Mutating a minibinder against a Lachnospiraceae DUF4263 domain-containing protein

The target was a DUF4263 domain-containing protein from Lachnospiraceae.

Target sequence: MIKTIKNDAQLCNYTTHQIEDAGIEVAIDDTLDKEQYIGIKIDDYYMGLNLQGETPKAVDFIVAVDCTCDSYVLYIMEFKNTGRPGAYTTSAINEKFDTAINRFLKQDFKYIFENDRFKYKDIKLYLVTSAYKEAMKYNNYAEFVRIKKLVENKDTLGNDLLLSNKPFYFRGKLLYIQREIPPNPVVRRIL

Starting minibinder: MTVTQLVKRVIDIIQIILGIRLDPSYKQLVMYVVREMAPDKGLTFTDEEIDEATDKALEELAKQ

Predicted structure:
Amino acid sequence: MIKTIKNDAQLCNYTTHQIEDAGIEVAIDDTLDKEQYIGIKIDDYYMGLNLQGETPKAVDFIVAVDCTCDSYVLYIMEFKNTGRPGAYTTSAINEKFDTAINRFLKQDFKYIFENDRFKYKDIKLYLVTSAYKEAMKYNNYAEFVRIKKLVENKDTLGNDLLLSNKPFYFRGKLLYIQREIPPNPVVRRIL
Amino acid sequence: MTVTQLVKRVIDIIQIILGIRLDPSYKQLVMYVVREMAPDKGLTFTDEEIDEATDKALEELAKQ
Repeated sequence: MIKTIKNDAQLCNYTTHQIEDAGIEVAIDDTLDKEQYIGIKIDDYYMGLNLQGETPKAVDFIVAVDCTCDSYVLYIMEFKNTGRPGAYTTSAINEKFDTAINRFLKQDFKYIFENDRFKYKDIKLYLVTSAYKEAMKYNNYAEFVRIKKLVENKDTLGNDLLLSNKPFYFRGKLLYIQREIPPNPVVRRIL
Repeated sequence: MTVTQLVKRVIDIIQIILGIRLDPSYKQLVMYVVREMAPDKGLTFTDEEIDEATDKALEELAKQ
């Protein structure tokens, strides 16, 4: 899969090994070399197409990780700098993940991602936000940490209510969006 | 600090933490956090005051 993505005539200009956008960077596990993973800037891919009508709104990245034996994990990730609370609706976020799954993976690059040779150990849908950068703006880091801990103590309920209530389907798997904050997630193999 | 001010501040911080705009379905989360934060600030509000202020703040946010 990784070499197929790197050599694809349409994707080769949108690949990267640095998973960074909007001042947020996701770490790559230090046991992975550059032949074992690849990032795809799928939002940039769709913005680069000369389409009539509206450009598809996709997530920032798909990262494919080689887990050996034609087995892979996909990290489907949207990065949000939260400098303007309320700028992001649940429907807008869901549209971006829908484009990634139902158009990019299932239609436009079906010959790569729905190839029966390739197996998936997991498919991870992440909304990654930079909560610490915004906390510094409030000049009350202790209050922010306290509220973050309270939200995380209710996290299963809060996450389950809105982002995790819309299921996505790929290769017979039921997938839900999960919220992460740096230093998480770390892109790694799943054994 | 008023109950309205505390509720609006809590909403702002939760929106940063979750990376999304809140709507009325988040009412119980907002009220939970407000109830826990008020003592930390030396404030005492009734559940009715918190409930009403939370409804109003989320309703206003939904109209923006």

Every structure and every effect on binding described here was predicted by computation, and none was measured.

1. The first trial paired p.Ile16Glu with p.Glu36Gln and was disfavored by the calculation, so the starting design remained the baseline. Ile16, in the binder's first helix, had rested against target Thr82, Pro85, Glu134, Tyr138 and Phe144. Glu36, in the second helix, had formed a salt bridge with target Arg146. The mutant could not be placed reliably. Putting a carboxylate in a largely nonpolar pocket beside Glu134 may have been costly, but so may neutralizing Glu36.

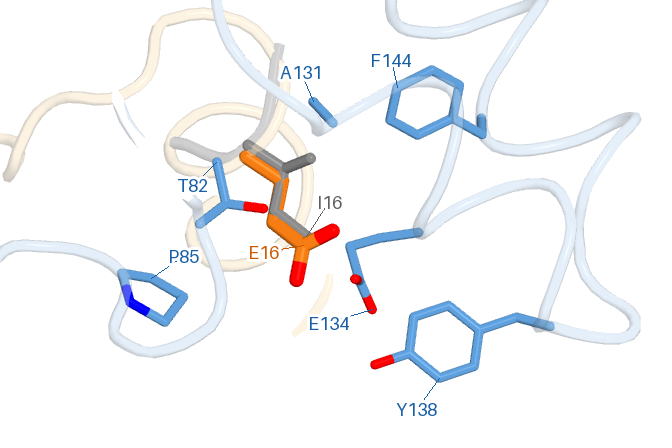
Binder p.Ile16Glu near target Pro85, Glu134, Tyr138 and Phe144, with the old side chain gray, the new one orange and target residues blue. The close-ups each come from a single predicted structure, whose polar contacts are dashed; the text counts only contacts that most of the models share.

2. Together, p.Ile13Asn, p.Ile16Met and p.Met37Ile were predicted to be neutral, and the baseline stood. Asn13 kept target Phe144 and Ile147 but lost Tyr138 and Glu143. Met16 retained only Phe144 of its former neighbors and picked up Ala135. In the second helix, Ile37 held on to target Ile147 while giving up Glu143, Arg146 and Leu150. The contacts did not explain why this sparser interface fared about as well.

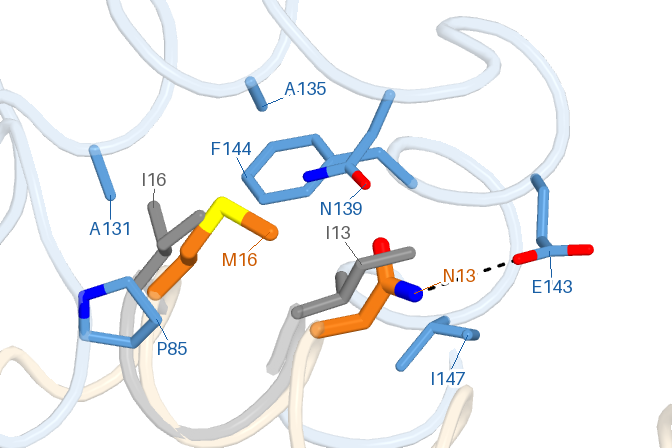
Binder p.Ile16Met and p.Ile13Asn, with target Ala135, Glu143, Phe144 and Ile147.

3. The combination of p.Ile16Gln, p.Gly19His and p.Ser25Met was predicted to weaken binding and was dropped. Gly19, in the loop after the first helix, had only grazed target Thr82, Tyr88 and Thr129, and Ser25, in the second helix, had only grazed Leu162. No dependable complex emerged. Ile16 had the most to lose, so a polar amide there was a plausible cause, though it was not tested alone.

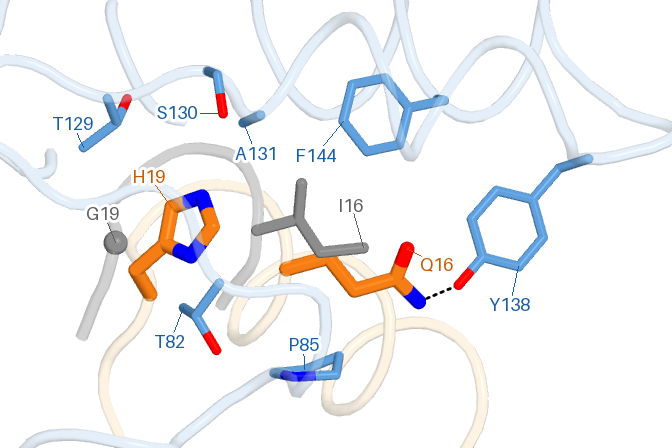
Binder p.Ile16Gln and p.Gly19His, with target Thr82, Pro85, Thr129 and Phe144.

4. With p.Gly19Tyr, p.Ile20Val and p.Gln28Met, the design was expected to be a much stronger binder, and it became the baseline. Where glycine had offered no side chain, Tyr19 lay against target Lys80, Pro85, Thr129, Ala131 and Glu134, and hydrogen-bonded to Ser130 and the backbone of Thr82. Tyrosine suits such a mixed surface, having a broad ring and a polar tip.

Val20 kept the contact with target Leu163, added Ile93 and made a backbone hydrogen bond with Pro85. Binder Ile16 also gained Ala131 and Ala135, while position 28 had no persistent partner before or after. The tyrosine looked like the main contributor, but this trial could not separate the mutations.

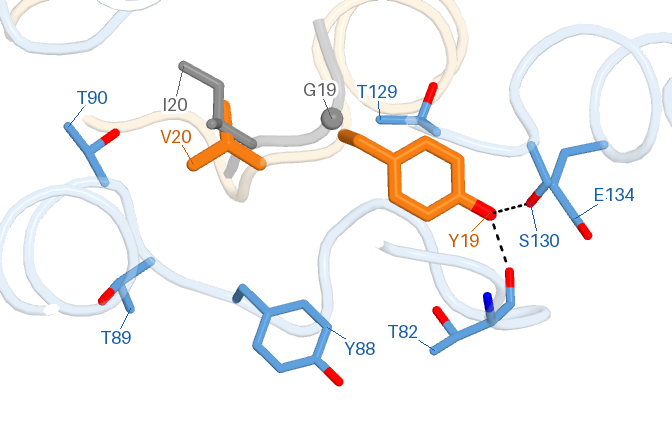
Binder p.Gly19Tyr and p.Ile20Val, with target Thr82, Tyr88, Thr129, Ser130 and Glu134.

5. The calculation disfavored p.Ile14Val, p.Ile16Thr and p.Tyr26Gln as a set, and none was kept. Val14, in the first helix, settled against target Val151, which isoleucine had only brushed. Thr16 gained a hydrogen bond to target Tyr138 but lost Ala131 and Ala135. In the second helix, Gln26 gave up the tyrosine's hydrogen bond to target Thr90 and traded Leu162 for Leu161. The new contacts apparently did not make up for those lost.

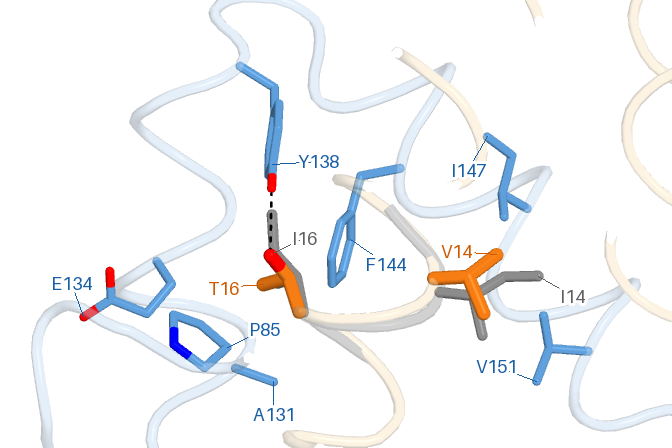
Binder p.Ile16Thr and p.Ile14Val, with target Ala131, Tyr138, Phe144 and Val151.

6. On its own, p.Gln15Trp was predicted to be strongly deleterious, leaving the baseline unchanged. Gln15, in the first helix, had lightly touched target Pro85 and Gly86, and tryptophan made firmer contact with the proline. However, binder Tyr19 lost Ala131 and its hydrogen bond to Ser130, though it gained one to Thr82, and Ile16 lost Ala135. The bulky indole probably shifted its neighbors out of their better positions.

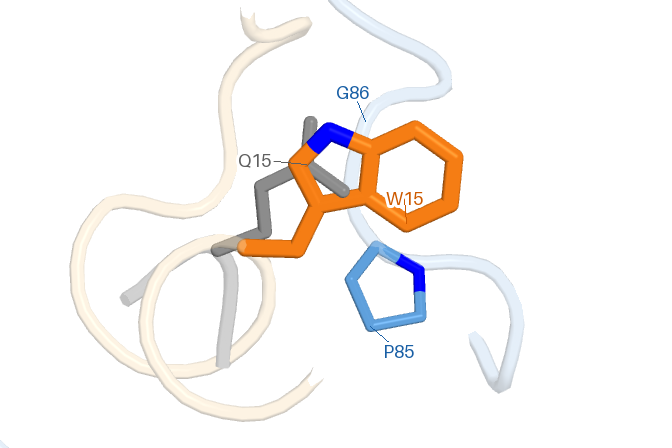
Binder p.Gln15Trp beside target Pro85 and Gly86.

7. Next came p.Tyr26His, which was predicted to be neutral and was not adopted. Tyrosine had hydrogen-bonded to target Thr90 and leaned on Leu162, whereas the shorter histidine only skimmed Thr90 and Leu163. That hydrogen bond therefore seemed dispensable, at least with another aromatic ring in place.

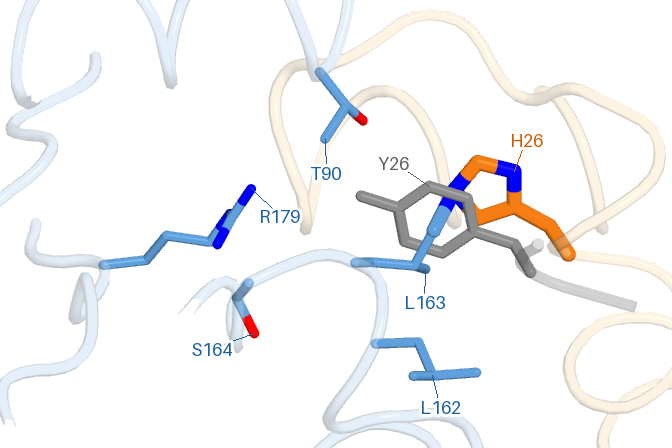
Binder p.Tyr26His, with target Thr90, Leu162 and Leu163.

8. The single mutation p.Ile17Val was favored by the calculation and joined the baseline. Near the end of the first helix, Ile17 had met target Phe144, Ile147, Lys148 and Val151. Valine kept all but Ile147, and neighboring binder Leu18 exchanged Leu162 for Val151. Removing one methylene group may have let the helix sit more comfortably against this nonpolar patch, even with a contact gone.

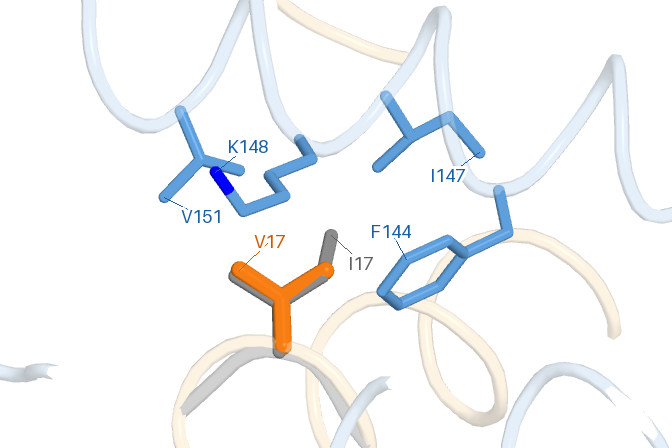
Binder p.Ile17Val, with target Phe144, Ile147, Lys148 and Val151.

9. Combining p.Tyr19Gly and p.Arg21Lys was predicted to weaken binding greatly, and both were discarded. The first removed the ring and hydroxyl that had engaged the target around Thr82 and Ser130. Arg21, in the same loop, had contacted target Gly86 and made a backbone hydrogen bond with Tyr88. The mutant's position was too uncertain to read. Since lysine could in principle keep a backbone bond, the missing tyrosine was the likelier cause.

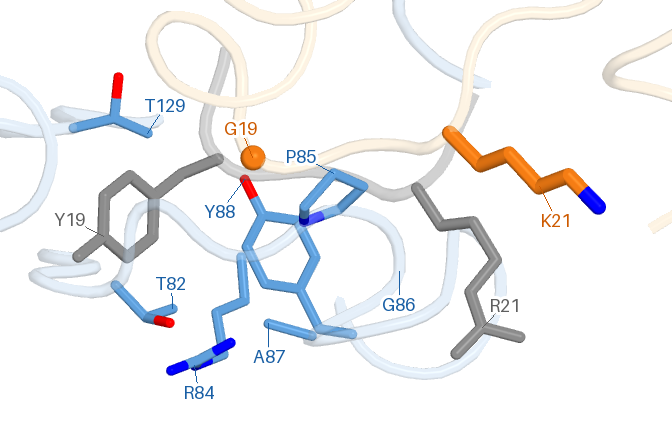
Binder p.Tyr19Gly and p.Arg21Lys, with target Thr82, Gly86, Tyr88 and Thr129.

10. The pair p.Gln5Glu and p.Tyr32Arg was predicted to be beneficial and was carried forward. Position 5, early in the first helix, had no lasting target contact either way. Tyr32, in the second helix, had lain against target Leu150, Thr156 and Leu157. Arginine kept Thr156 and formed a salt bridge with Asp160. That charge pairing offered the most direct explanation, although an indirect contribution from Glu5 could not be excluded.

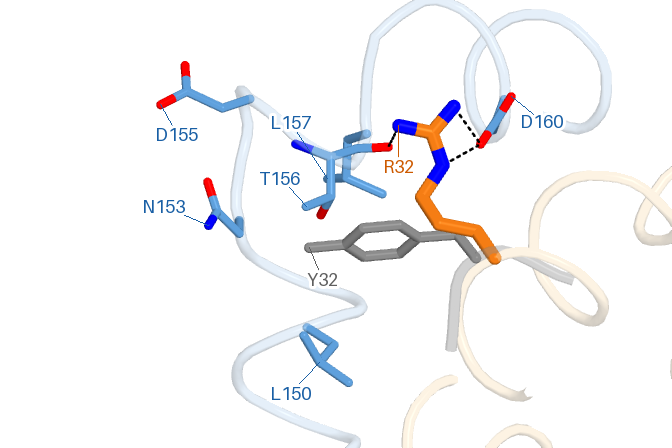
Binder p.Tyr32Arg, with target Leu150, Thr156, Leu157 and Asp160.

11. A design carrying p.Val20Tyr and p.Arg21His was expected to be a far weaker binder and was set aside. Val20 had touched target Ile93, and the two loop residues had made backbone hydrogen bonds with Pro85 and Tyr88. No trustworthy arrangement was found for the mutant. Such bonds need the chains to approach closely, which either new ring might have prevented.

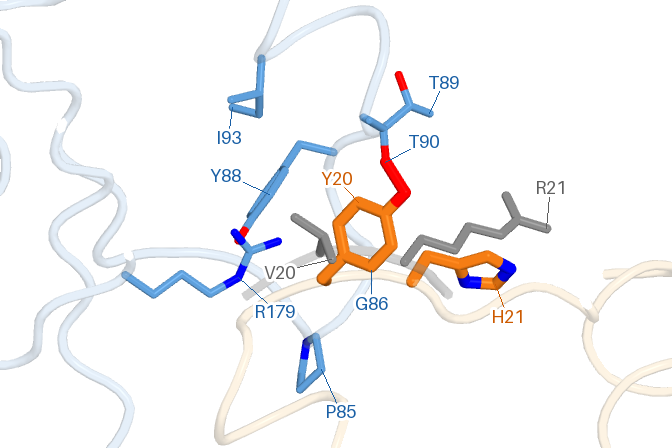
Binder p.Val20Tyr and p.Arg21His, with target Pro85, Gly86, Tyr88 and Ile93.

12. The triple mutant p.Ile16Phe, p.Tyr19Gly and p.Leu43Val was heavily disfavored by the calculation, so the baseline held. Leu43, in a later loop, had made no regular target contact, but Ile16 and Tyr19 had shared target Pro85, Ala131 and Glu134. Again the binder could not be positioned with confidence. Phenylalanine may have crowded the pocket, though the simultaneous loss of Tyr19 left that open.

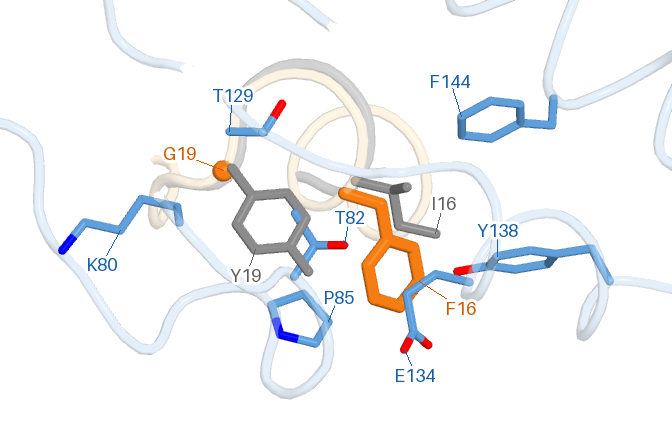
Binder p.Ile16Phe and p.Tyr19Gly, with target Thr82, Pro85, Glu134 and Phe144.

13. Two reversions, p.Val17Ile and p.Tyr19Gly, were together predicted to be strongly deleterious, and neither was retained. Ile17 regained target Ile147, but Gly19 had only glancing contact with Tyr88 and Thr129. Binder Val20 lost its backbone hydrogen bond with Pro85, and Ile16 lost Ala135. This suggested that the tyrosine also steadied its neighbors, although trial 8 implied that Ile17 bore part of the cost.

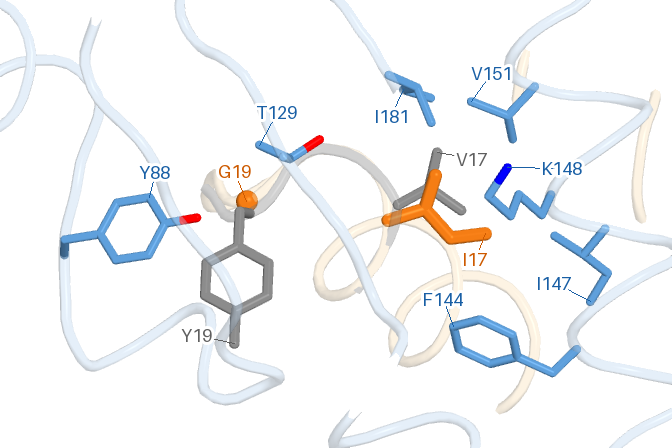
Binder p.Tyr19Gly and p.Val17Ile, with target Tyr88, Thr129, Phe144 and Ile147.

14. For p.Tyr26Leu with p.Arg32Glu, binding was predicted to weaken sharply, and the baseline stayed. Leu26 lost the hydrogen bond to target Thr90 and the contact with Ser164, only brushing Leu161. Glu32 left Thr156 and Asp160 for a salt bridge with target Lys154. Since histidine had been tolerated at position 26, the charge reversal near Asp160 was a reasonable suspect, but losing the aromatic ring could also have mattered.

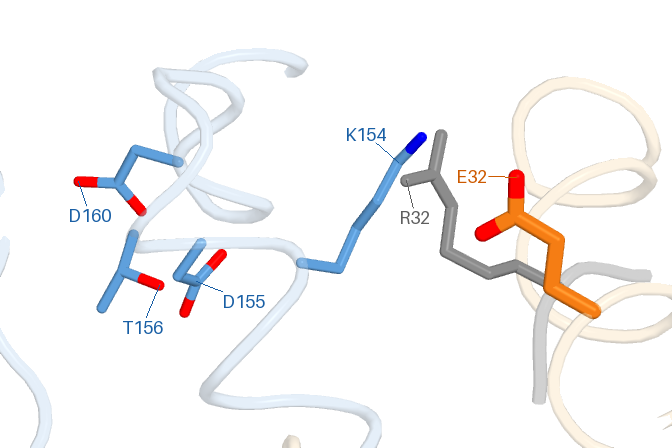
Binder p.Arg32Glu, with target Lys154, Thr156 and Asp160.

15. The calculation strongly disfavored p.Tyr19Met together with p.Glu36Gln, and they went no further. Met19 still reached target Lys80, Thr82 and Thr129, but lost Pro85, Ala131, Glu134 and both hydrogen bonds. The backbone bond between binder Val20 and Pro85 also disappeared. Position 36 touched target Leu150 both before and after. The visible losses thus centered on position 19, where a flexible nonpolar chain seemed a poor substitute for tyrosine.

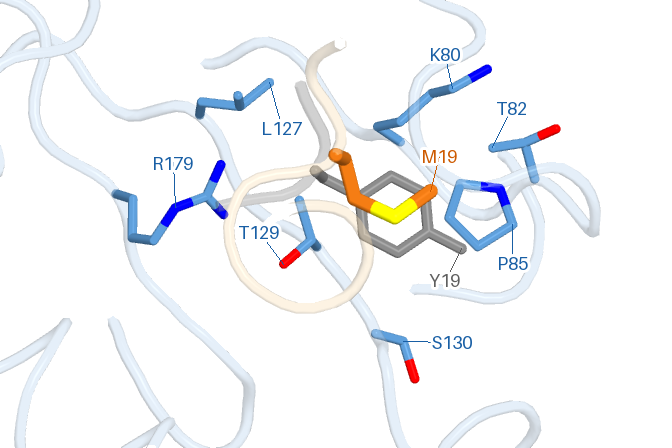
Binder p.Tyr19Met, with target Lys80, Thr82, Pro85, Thr129 and Ser130.

16. Introducing p.Ile16Met with p.Val17Ile gave what was expected to be a much weaker binder, and the baseline was kept. Met16 retained target Pro85, Glu134, Tyr138 and Phe144 but lost Ala131 and Ala135, while Ile17 recovered Ile147. Binder Glu36 regained its salt bridge with Arg146, as in trials 13 and 14, without rescuing the design. Methionine had been tolerated within trial 2, so its cost here may have depended on its neighbors, including the larger residue at 17.

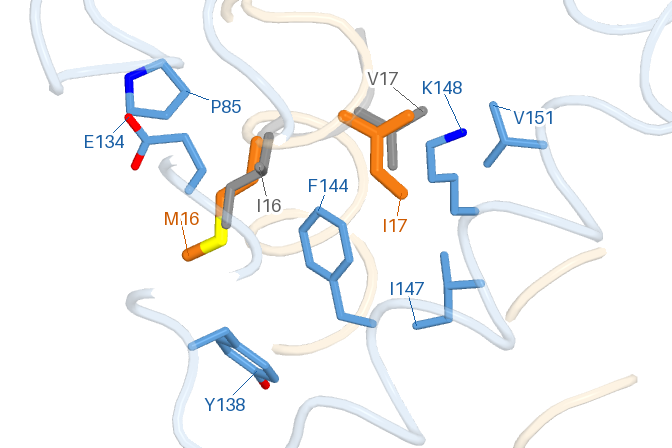
Binder p.Ile16Met and p.Val17Ile, with target Pro85, Tyr138, Phe144 and Ile147.

The best design overall came from trial 10 and carried p.Gln5Glu, p.Ile17Val, p.Gly19Tyr, p.Ile20Val, p.Gln28Met and p.Tyr32Arg. Its interface was modelled with confidence, and it was predicted to bind far more strongly than the starting design.

Final minibinder: MTVTELVKRVIDIIQIVLYVRLDPSYKMLVMRVVREMAPDKGLTFTDEEIDEATDKALEELAKQ

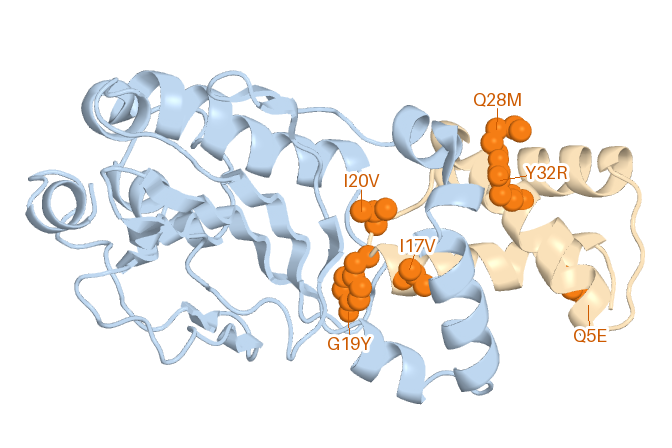
The final complex, with the target pale blue, the binder pale orange and the side chains that differ from the start shown as orange spheres.

For this target, the predictions favored an interface built around the end of the binder's first helix and the following loop. They favored tyrosine at 19, reaching target Thr82 and Ser130, isoleucine at 16, between Pro85 and Phe144, and the smaller valine at 17, against Phe144, Lys148 and Val151. Binder Val20 and Arg21 supplied backbone hydrogen bonds to Pro85 and Tyr88. Farther out, the favored design placed arginine at 32 against target Asp160 and kept salt bridges from Arg9 and Lys41 to Glu143 and from Asp40 to Arg146, though those last three positions were never varied. Position 26 accepted tyrosine or histidine.

The predictions argued against tryptophan at 15 and isoleucine at 17. With less certainty, because the mutations came in groups, they also argued against replacing Tyr19, and against polar or charged residues at 16, rings at 20 and 21, and an acid at 32.